The target is a germin-like protein from Mesangiospermae.

Target sequence: MDVNTEDFFFSGLNKPGNTSNRLGSNVTAVDVNKIAGLNTLGISLARIDFAPYGLNPPHMHPQATEVLTVIEGTLLVGFVTSNPQNRLIFKVLNAGDVFVFPEGLIHFQFNRGHKNAVAIADLE

Starting binder: MILEIPLSDLSKWLYERYNDEEAELFLILIYVLMRQSDGAIKIDPNGILKFNIDEIDDETYEVFLFILDIYFLDNDDDDDFDIRFRRR

Backbone model:
Amino acid sequence: MDVNTEDFFFSGLNKPGNTSNRLGSNVTAVDVNKIAGLNTLGISLARIDFAPYGLNPPHMHPQATEVLTVIEGTLLVGFVTSNPQNRLIFKVLNAGDVFVFPEGLIHFQFNRGHKNAVAIADLE
Amino acid sequence: MILEIPLSDLSKWLYERYNDEEAELFLILIYVLMRQSDGAIKIDPNGILKFNIDEIDDETYEVFLFILDIYFLDNDDDDDFDIRFRRR
């Protein structure tokens, strides 16, 4: 069986996504469709771009925990804990900060600032 | 200062802007915020969501600003809720 370098490689994640849309955000996913070697490994990552006031609205990943690292700018992030508590856990993150969104919980990210923000998300 | 938004108007706006799942999750977030606010955010019997700006604690204020920024940045008809409420 031939294993090629190209099965484990993707370039271009340094390029900003297009945030000219209703949300002001863009998710550039890097999954098995971009890196065939991810097949059956249960991981993926994404670059997330946020224009000023850009939003990744409340959403959830039913079978994945997300680890988010801010690369540029500042993001307000949070998640809602499970029933019955249903508490909002949130933080303002600066570049270099890391936040975890537990599997299956409603979560969001918002750029409250006047400058672009960039994050890398790792899903497992 | 008490800011008032009919919940029906907010709900309609969310479902117009977001898909059904996203809008439902936003409404859940608003409900959670109301429960955490210790009475500073509440719904009256007429379905009016009321924000008592003078009674909001710092934790709730950060999430409240998040909701105001989303709602009022996309709604030019309500200049009274502009970004200036974020400056203290």

All structures and all changes in binding described here are computed predictions, and none has been checked by experiment.

With Q36→N + R86→F, predicted affinity decreases. In the parent, the starting binder, Q36 touches target R87 and L88 and hydrogen-bonds to the L88 backbone, while binder R86 only grazes target R112. Asparagine is one carbon shorter and may not reach that backbone, but the variant cannot be placed reliably.

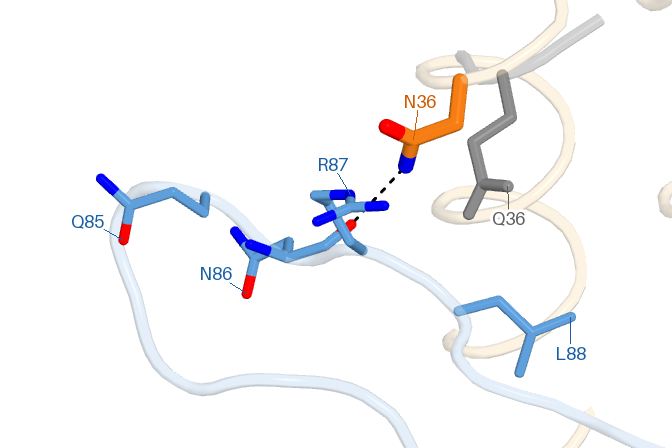
Q36→N near target Q85, N86, R87 and L88, with the old side chain gray, the new one orange and target residues blue. These views use one predicted model apiece and draw its polar contacts as dashes; only those that persist from model to model count as bonds in the text.

E22→I + V63→L + F66→M brings a large predicted loss and no dependable pose. The parent's E22 forms a salt bridge with target R22, V63 meets target L88 and F90, and F66 lies against target L55, L76, F108 and F110. Removing a charge pair while reshaping two hydrophobic contacts may be too much at once.

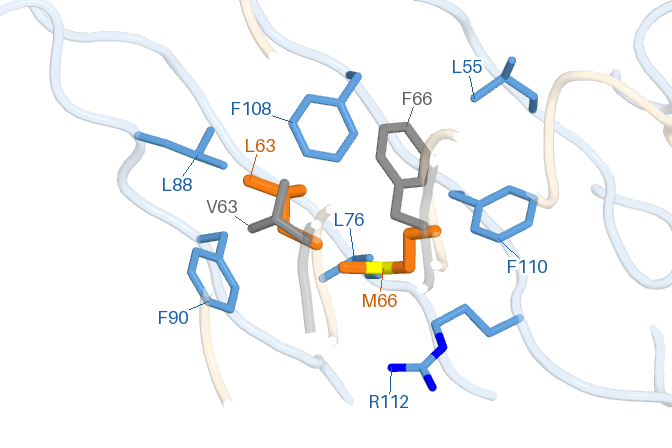
F66→M and V63→L, overlaid on the parent's pose, among target L55, L76, L88, F90, F108, F110 and R112.

The modelled interface improves with L25→N + V32→A + L65→Y + R86→L, and this variant becomes the parent. L25 lay against target P58, H59 and I106. Asparagine loses H59 but hydrogen-bonds to the P58 backbone, plausibly satisfying an exposed polar group. Of valine's partners, A32 keeps only target V80, and neither Y65 nor L86 makes a steady contact. The hydrogen bond is an appealing explanation, though no swap is tested alone.

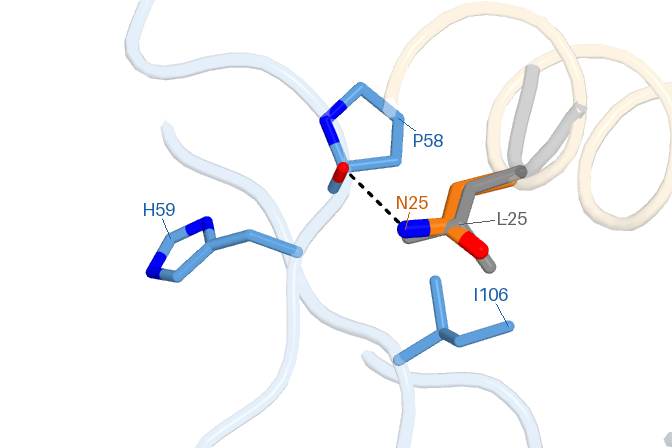
L25→N beside target P58, H59 and I106.

E22→F + L29→Y is predicted to weaken binding greatly. Binder E22 rests on target P57, and L29, in the same second helix, fits against target L88 and F108. The new pose is uncertain, but aromatic rings may be too bulky here, and tyrosine also brings a hydroxyl into hydrophobic surroundings.

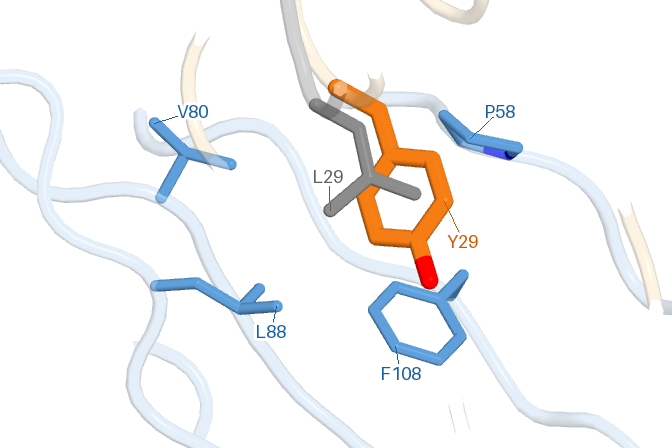
L29→Y among target P58, V80, L88 and F108.

A23→G + V63→L leaves predicted affinity about the same, so the parent stays. Position 23 has no steady contact either way, and leucine at 63, in the third helix, meets target L88 and F90 just as valine does. Its extra carbon finds no new partner.

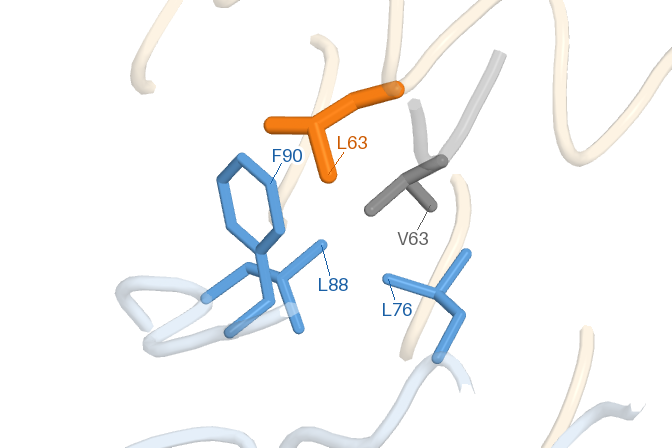
V63→L beside target L76, L88 and F90.

For N25→I + L29→R + V63→W + R87→D, the modelled interface deteriorates sharply and no reliable pose emerges. Isoleucine cannot make N25's side-chain hydrogen bond, arginine puts a charge where L29 met target L88 and F108, and tryptophan is far larger than V63. Any of these could outweigh removing binder R87's positive charge from beside target R112.

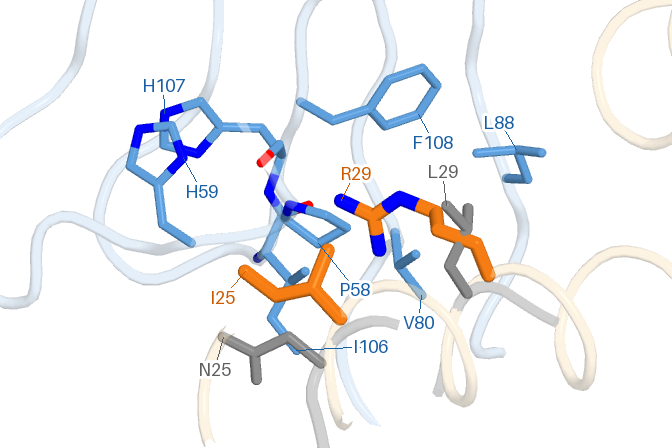
L29→R and N25→I, overlaid on the parent's pose, with target P58, H59, V80, L88, I106, H107 and F108.

E22→I + D58→E + F66→M gives a predicted gain, and all three swaps are carried forward. Isoleucine keeps the contact with target P57, offering that nonpolar ring a hydrocarbon partner. M66 holds target F108 and F110 but loses L55 and L76, while binder E62 picks up L76. Position 58 makes no steady contact. E22→I and F66→M also appeared in an earlier large predicted loss, so their effect seems to depend on context: here the parent differs, valine remains at 63, and E22 had already lost its salt bridge.

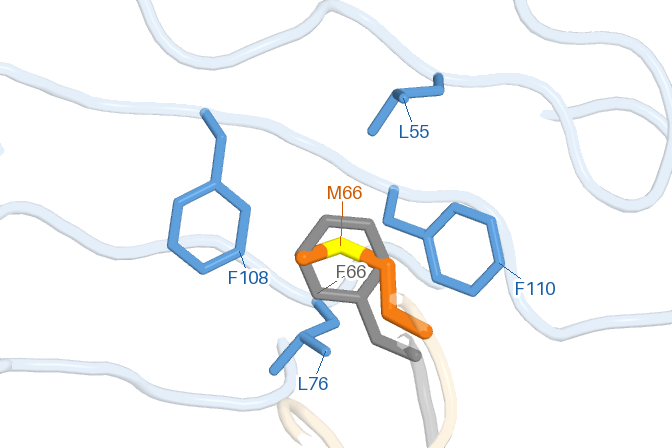
F66→M among target L55, L76, F108 and F110.

Predicted affinity decreases steeply with L33→Y + Q36→I + E62→S + R87→K. In the parent, L33 brushes target L88, Q36 hydrogen-bonds to its backbone, E62 pairs with target R112, and binder R87 hydrogen-bonds to target Y53. The variant has no trustworthy pose, but isoleucine cannot supply Q36's bond, nor serine the salt bridge, so lost polar anchors are a plausible cause.

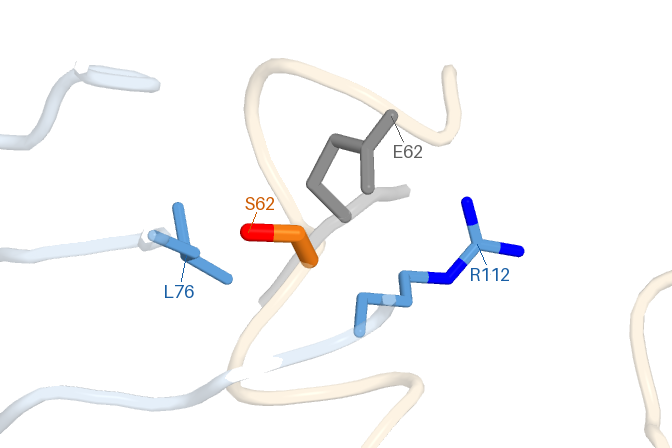
E62→S, overlaid on the parent's pose, near target L76 and R112.

L29→V + V63→L makes no clear predicted difference and is not kept. V29 retains target L88 and F108 and adds P58. L63 has the same partners as valine, while binder E62 loses target L76. A small benefit and a small cost could be cancelling.

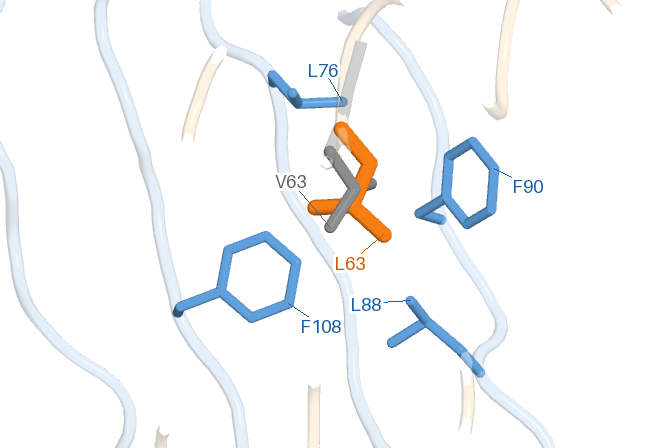
V63→L with target L76, L88, F90 and F108.

The modelled interface also holds level with R17→T + I28→V + D69→Q, leaving the parent in place. T17 still touches target R22 but gives up both a backbone hydrogen bond and a close approach of like charges, which may offset each other. V28 keeps target I106, and Q69 settles against target Y53 and F110, which aspartate only skimmed.

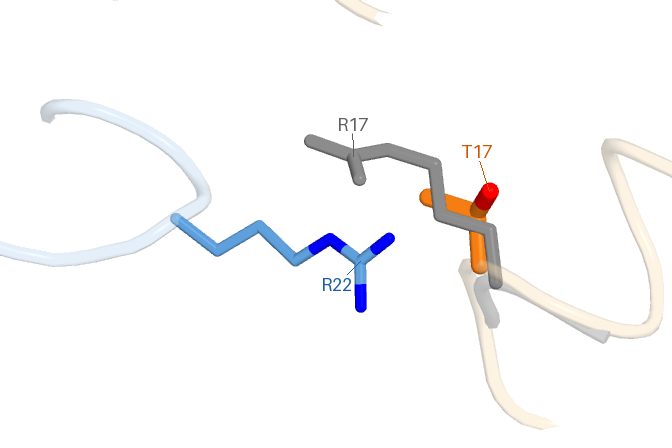
R17→T next to target R22.

L29→V + F64→V is predicted to strengthen binding and becomes the parent. V29 again adds target P58 to L88 and F108, while position 64 has no steady contact before or after. Binder I28 takes over target V80 from A32, and binder Y65 and D69 both gain target F110. The smaller side chain at 29 may let the helices settle closer. Since L29→V showed no gain alongside V63→L, however, keeping V63 or changing F64 may matter too.

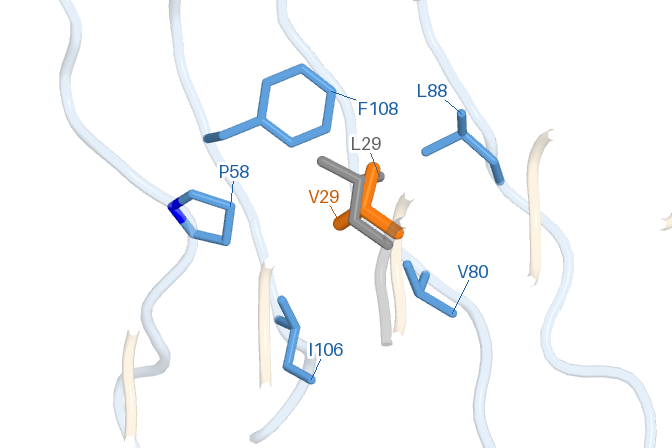
L29→V among target P58, V80, L88, I106 and F108.

A predicted loss follows G47→A + V63→L + N75→T. Positions 47 and 75 make no steady target contact. L63 adds target F108 to L76, L88 and F90, but binder Y65 loses target F110 and M66 loses target L55, which it touches in this parent. Leucine may gain its contact at its neighbours' expense, though the other swaps could affect the fold.

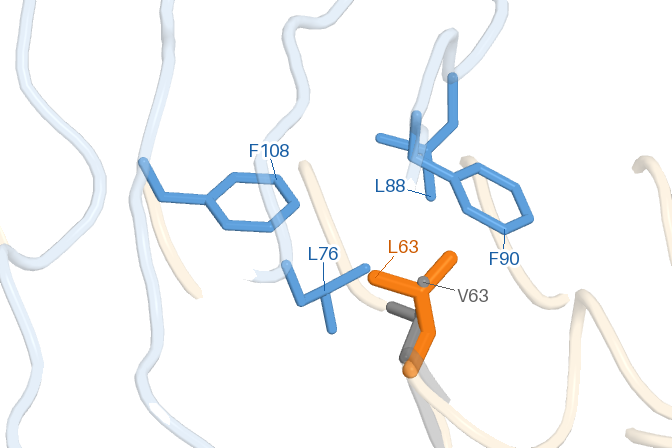
V63→L against target L76, L88, F90 and F108.

With T60→A + E62→D + D69→G + R87→S, predicted affinity is essentially unchanged and the parent stays. D62 keeps the salt bridge to target R112 but loses V92, and position 60 still only grazes target F90. G69 leaves target F110, and S87 drops the hydrogen bonds to target Y53 and H114, suggesting that these outer contacts are dispensable.

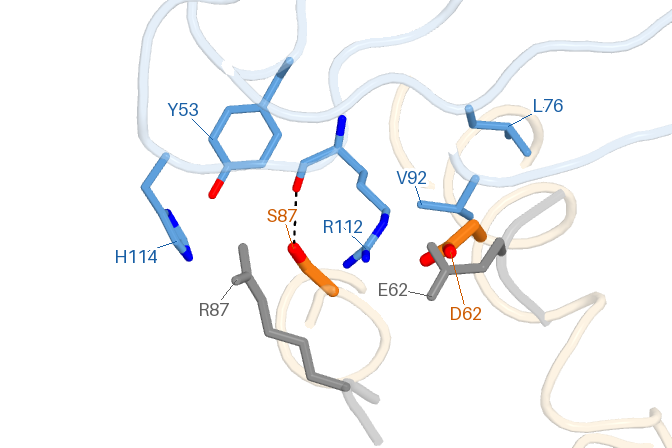
E62→D and R87→S with target Y53, L76, V92, R112 and H114.

T60→E + Y61→V yields neither a predicted gain nor a loss, and is not retained. E60 lies more fully against target F90, while V61 gives up tyrosine's faint touch on target R112. Binder D69 gains a salt bridge to R112, but Y65 loses target F110 and M66 loses target L55, apparently an even trade.

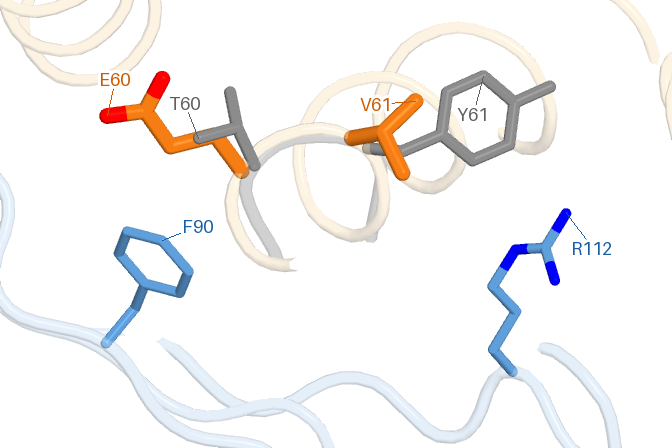
T60→E and Y61→V near target F90 and R112.

I22→Y + N25→D + F26→Y + I70→L causes a large predicted loss. D25 stays against target P58 and I106 but loses the backbone hydrogen bond, as expected if the partner is a carbonyl: charged aspartate has no side-chain hydrogen to donate. Y26 brings a hydroxyl to phenylalanine's site on target L55 and P58, Y22 adds target H59 to P57, and L70 shifts from target L55 to F110. The unpartnered charge at 25 is a likely contributor, but it is not isolated.

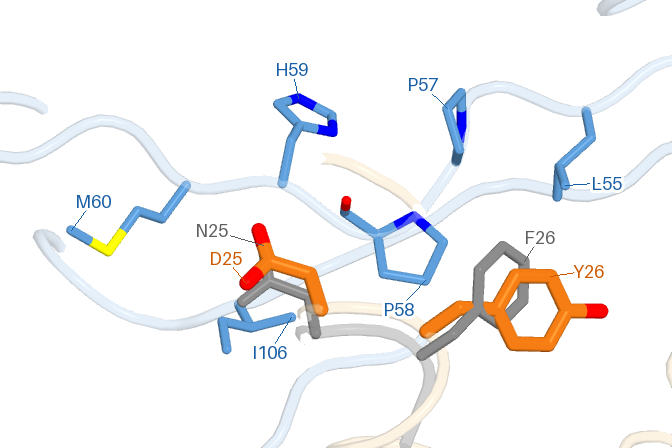
N25→D and F26→Y beside target L55, P57, P58, H59, M60 and I106.

The modelled interface deteriorates with I56→L + E62→D + V63→L. Position 56 makes no steady contact. The shorter D62 keeps its salt bridge but loses target L76 and V92, and L63 again adds target F108. Since aspartate was tolerated earlier, the cost may come from L63 or from changing both neighbours together.

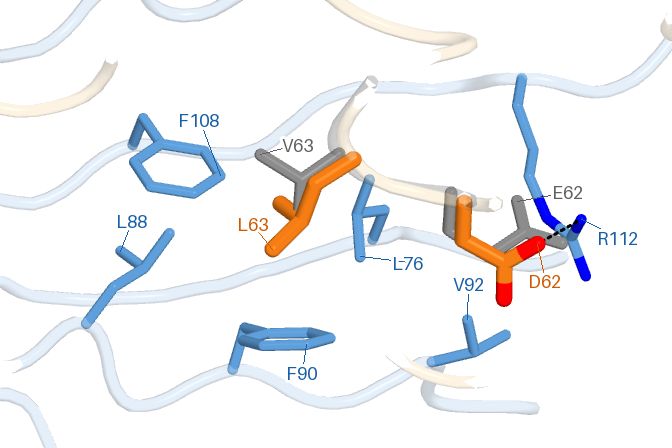
V63→L and E62→D among target L76, L88, F90, V92, F108 and R112.

Predicted affinity barely moves with V29→I + Y65→F, so neither swap is kept. I29 holds target P58 and F108 but loses L88. F65 has no steady contact, whereas tyrosine touched target Y53, F110 and R112. This suggests that isoleucine fits at 29 and that Y65's contacts are not essential.

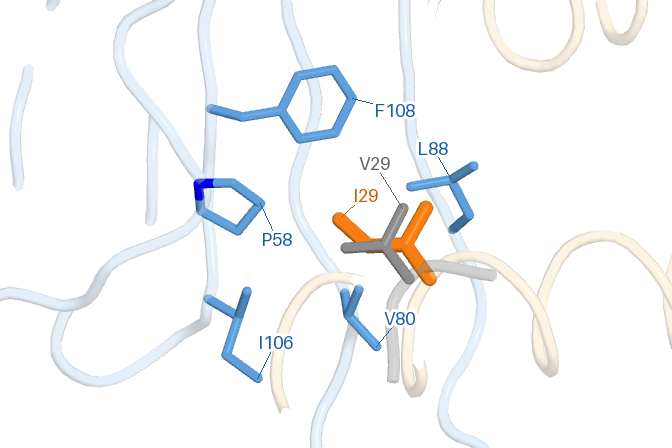
V29→I with target P58, V80, L88, I106 and F108.

V29→M + E59→P is predicted to weaken binding. The longer methionine keeps valine's partners and reaches target V80, but binder I28 loses V80, Y65 loses target F110 and M66 loses target L55. P59 still touches target F90. Crowding at 29 could be responsible, as could proline's constraint on the backbone of the third helix.

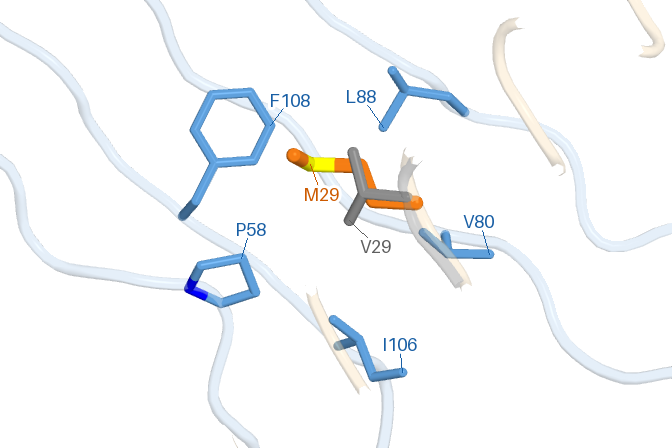
V29→M among target P58, V80, L88, I106 and F108.

The best design overall is the parent established by L29→V + F64→V. It carries E22→I + L25→N + L29→V + V32→A + D58→E + F64→V + L65→Y + F66→M + R86→L, has a confidently modelled interface, and shows a large predicted gain over the start.

Final binder: MILEIPLSDLSKWLYERYNDEIAENFLIVIYALMRQSDGAIKIDPNGILKFNIDEIDEETYEVVYMILDIYFLDNDDDDDFDIRFLRR

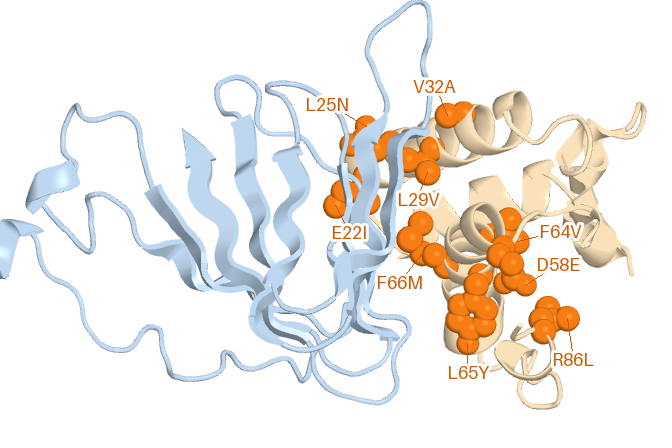
The whole final complex, with the target pale blue, the binder pale orange and side chains that differ from the start shown as orange spheres.

The predictions favor a binder whose second and third helices cover the target's hydrophobic surface of L55, P57, P58, L76, L88, F90, F108 and F110 with closely fitting nonpolar side chains. Binder position 29 suits a compact aliphatic residue, valine or isoleucine, and 63 suits valine, since no variant with leucine there brings a predicted gain. I22, F26 and M66 complete this surface in the best design.

Around it, the predictions favor keeping a few polar anchors: N25 donating a hydrogen bond to the target's P58 backbone, Q36 reaching the target's L88 backbone, and an acidic residue at 62 paired with target R112. Binder positions 17, 60, 61, 65, 69 and 87 appear more forgiving.

The swaps to avoid are those seen only in predicted losses: aromatic rings at 22, long, bulky or charged residues at 29, tryptophan at 63, tyrosine at 26, and replacements that break those polar anchors. Because every swap comes with others, these preferences are inferences from combinations.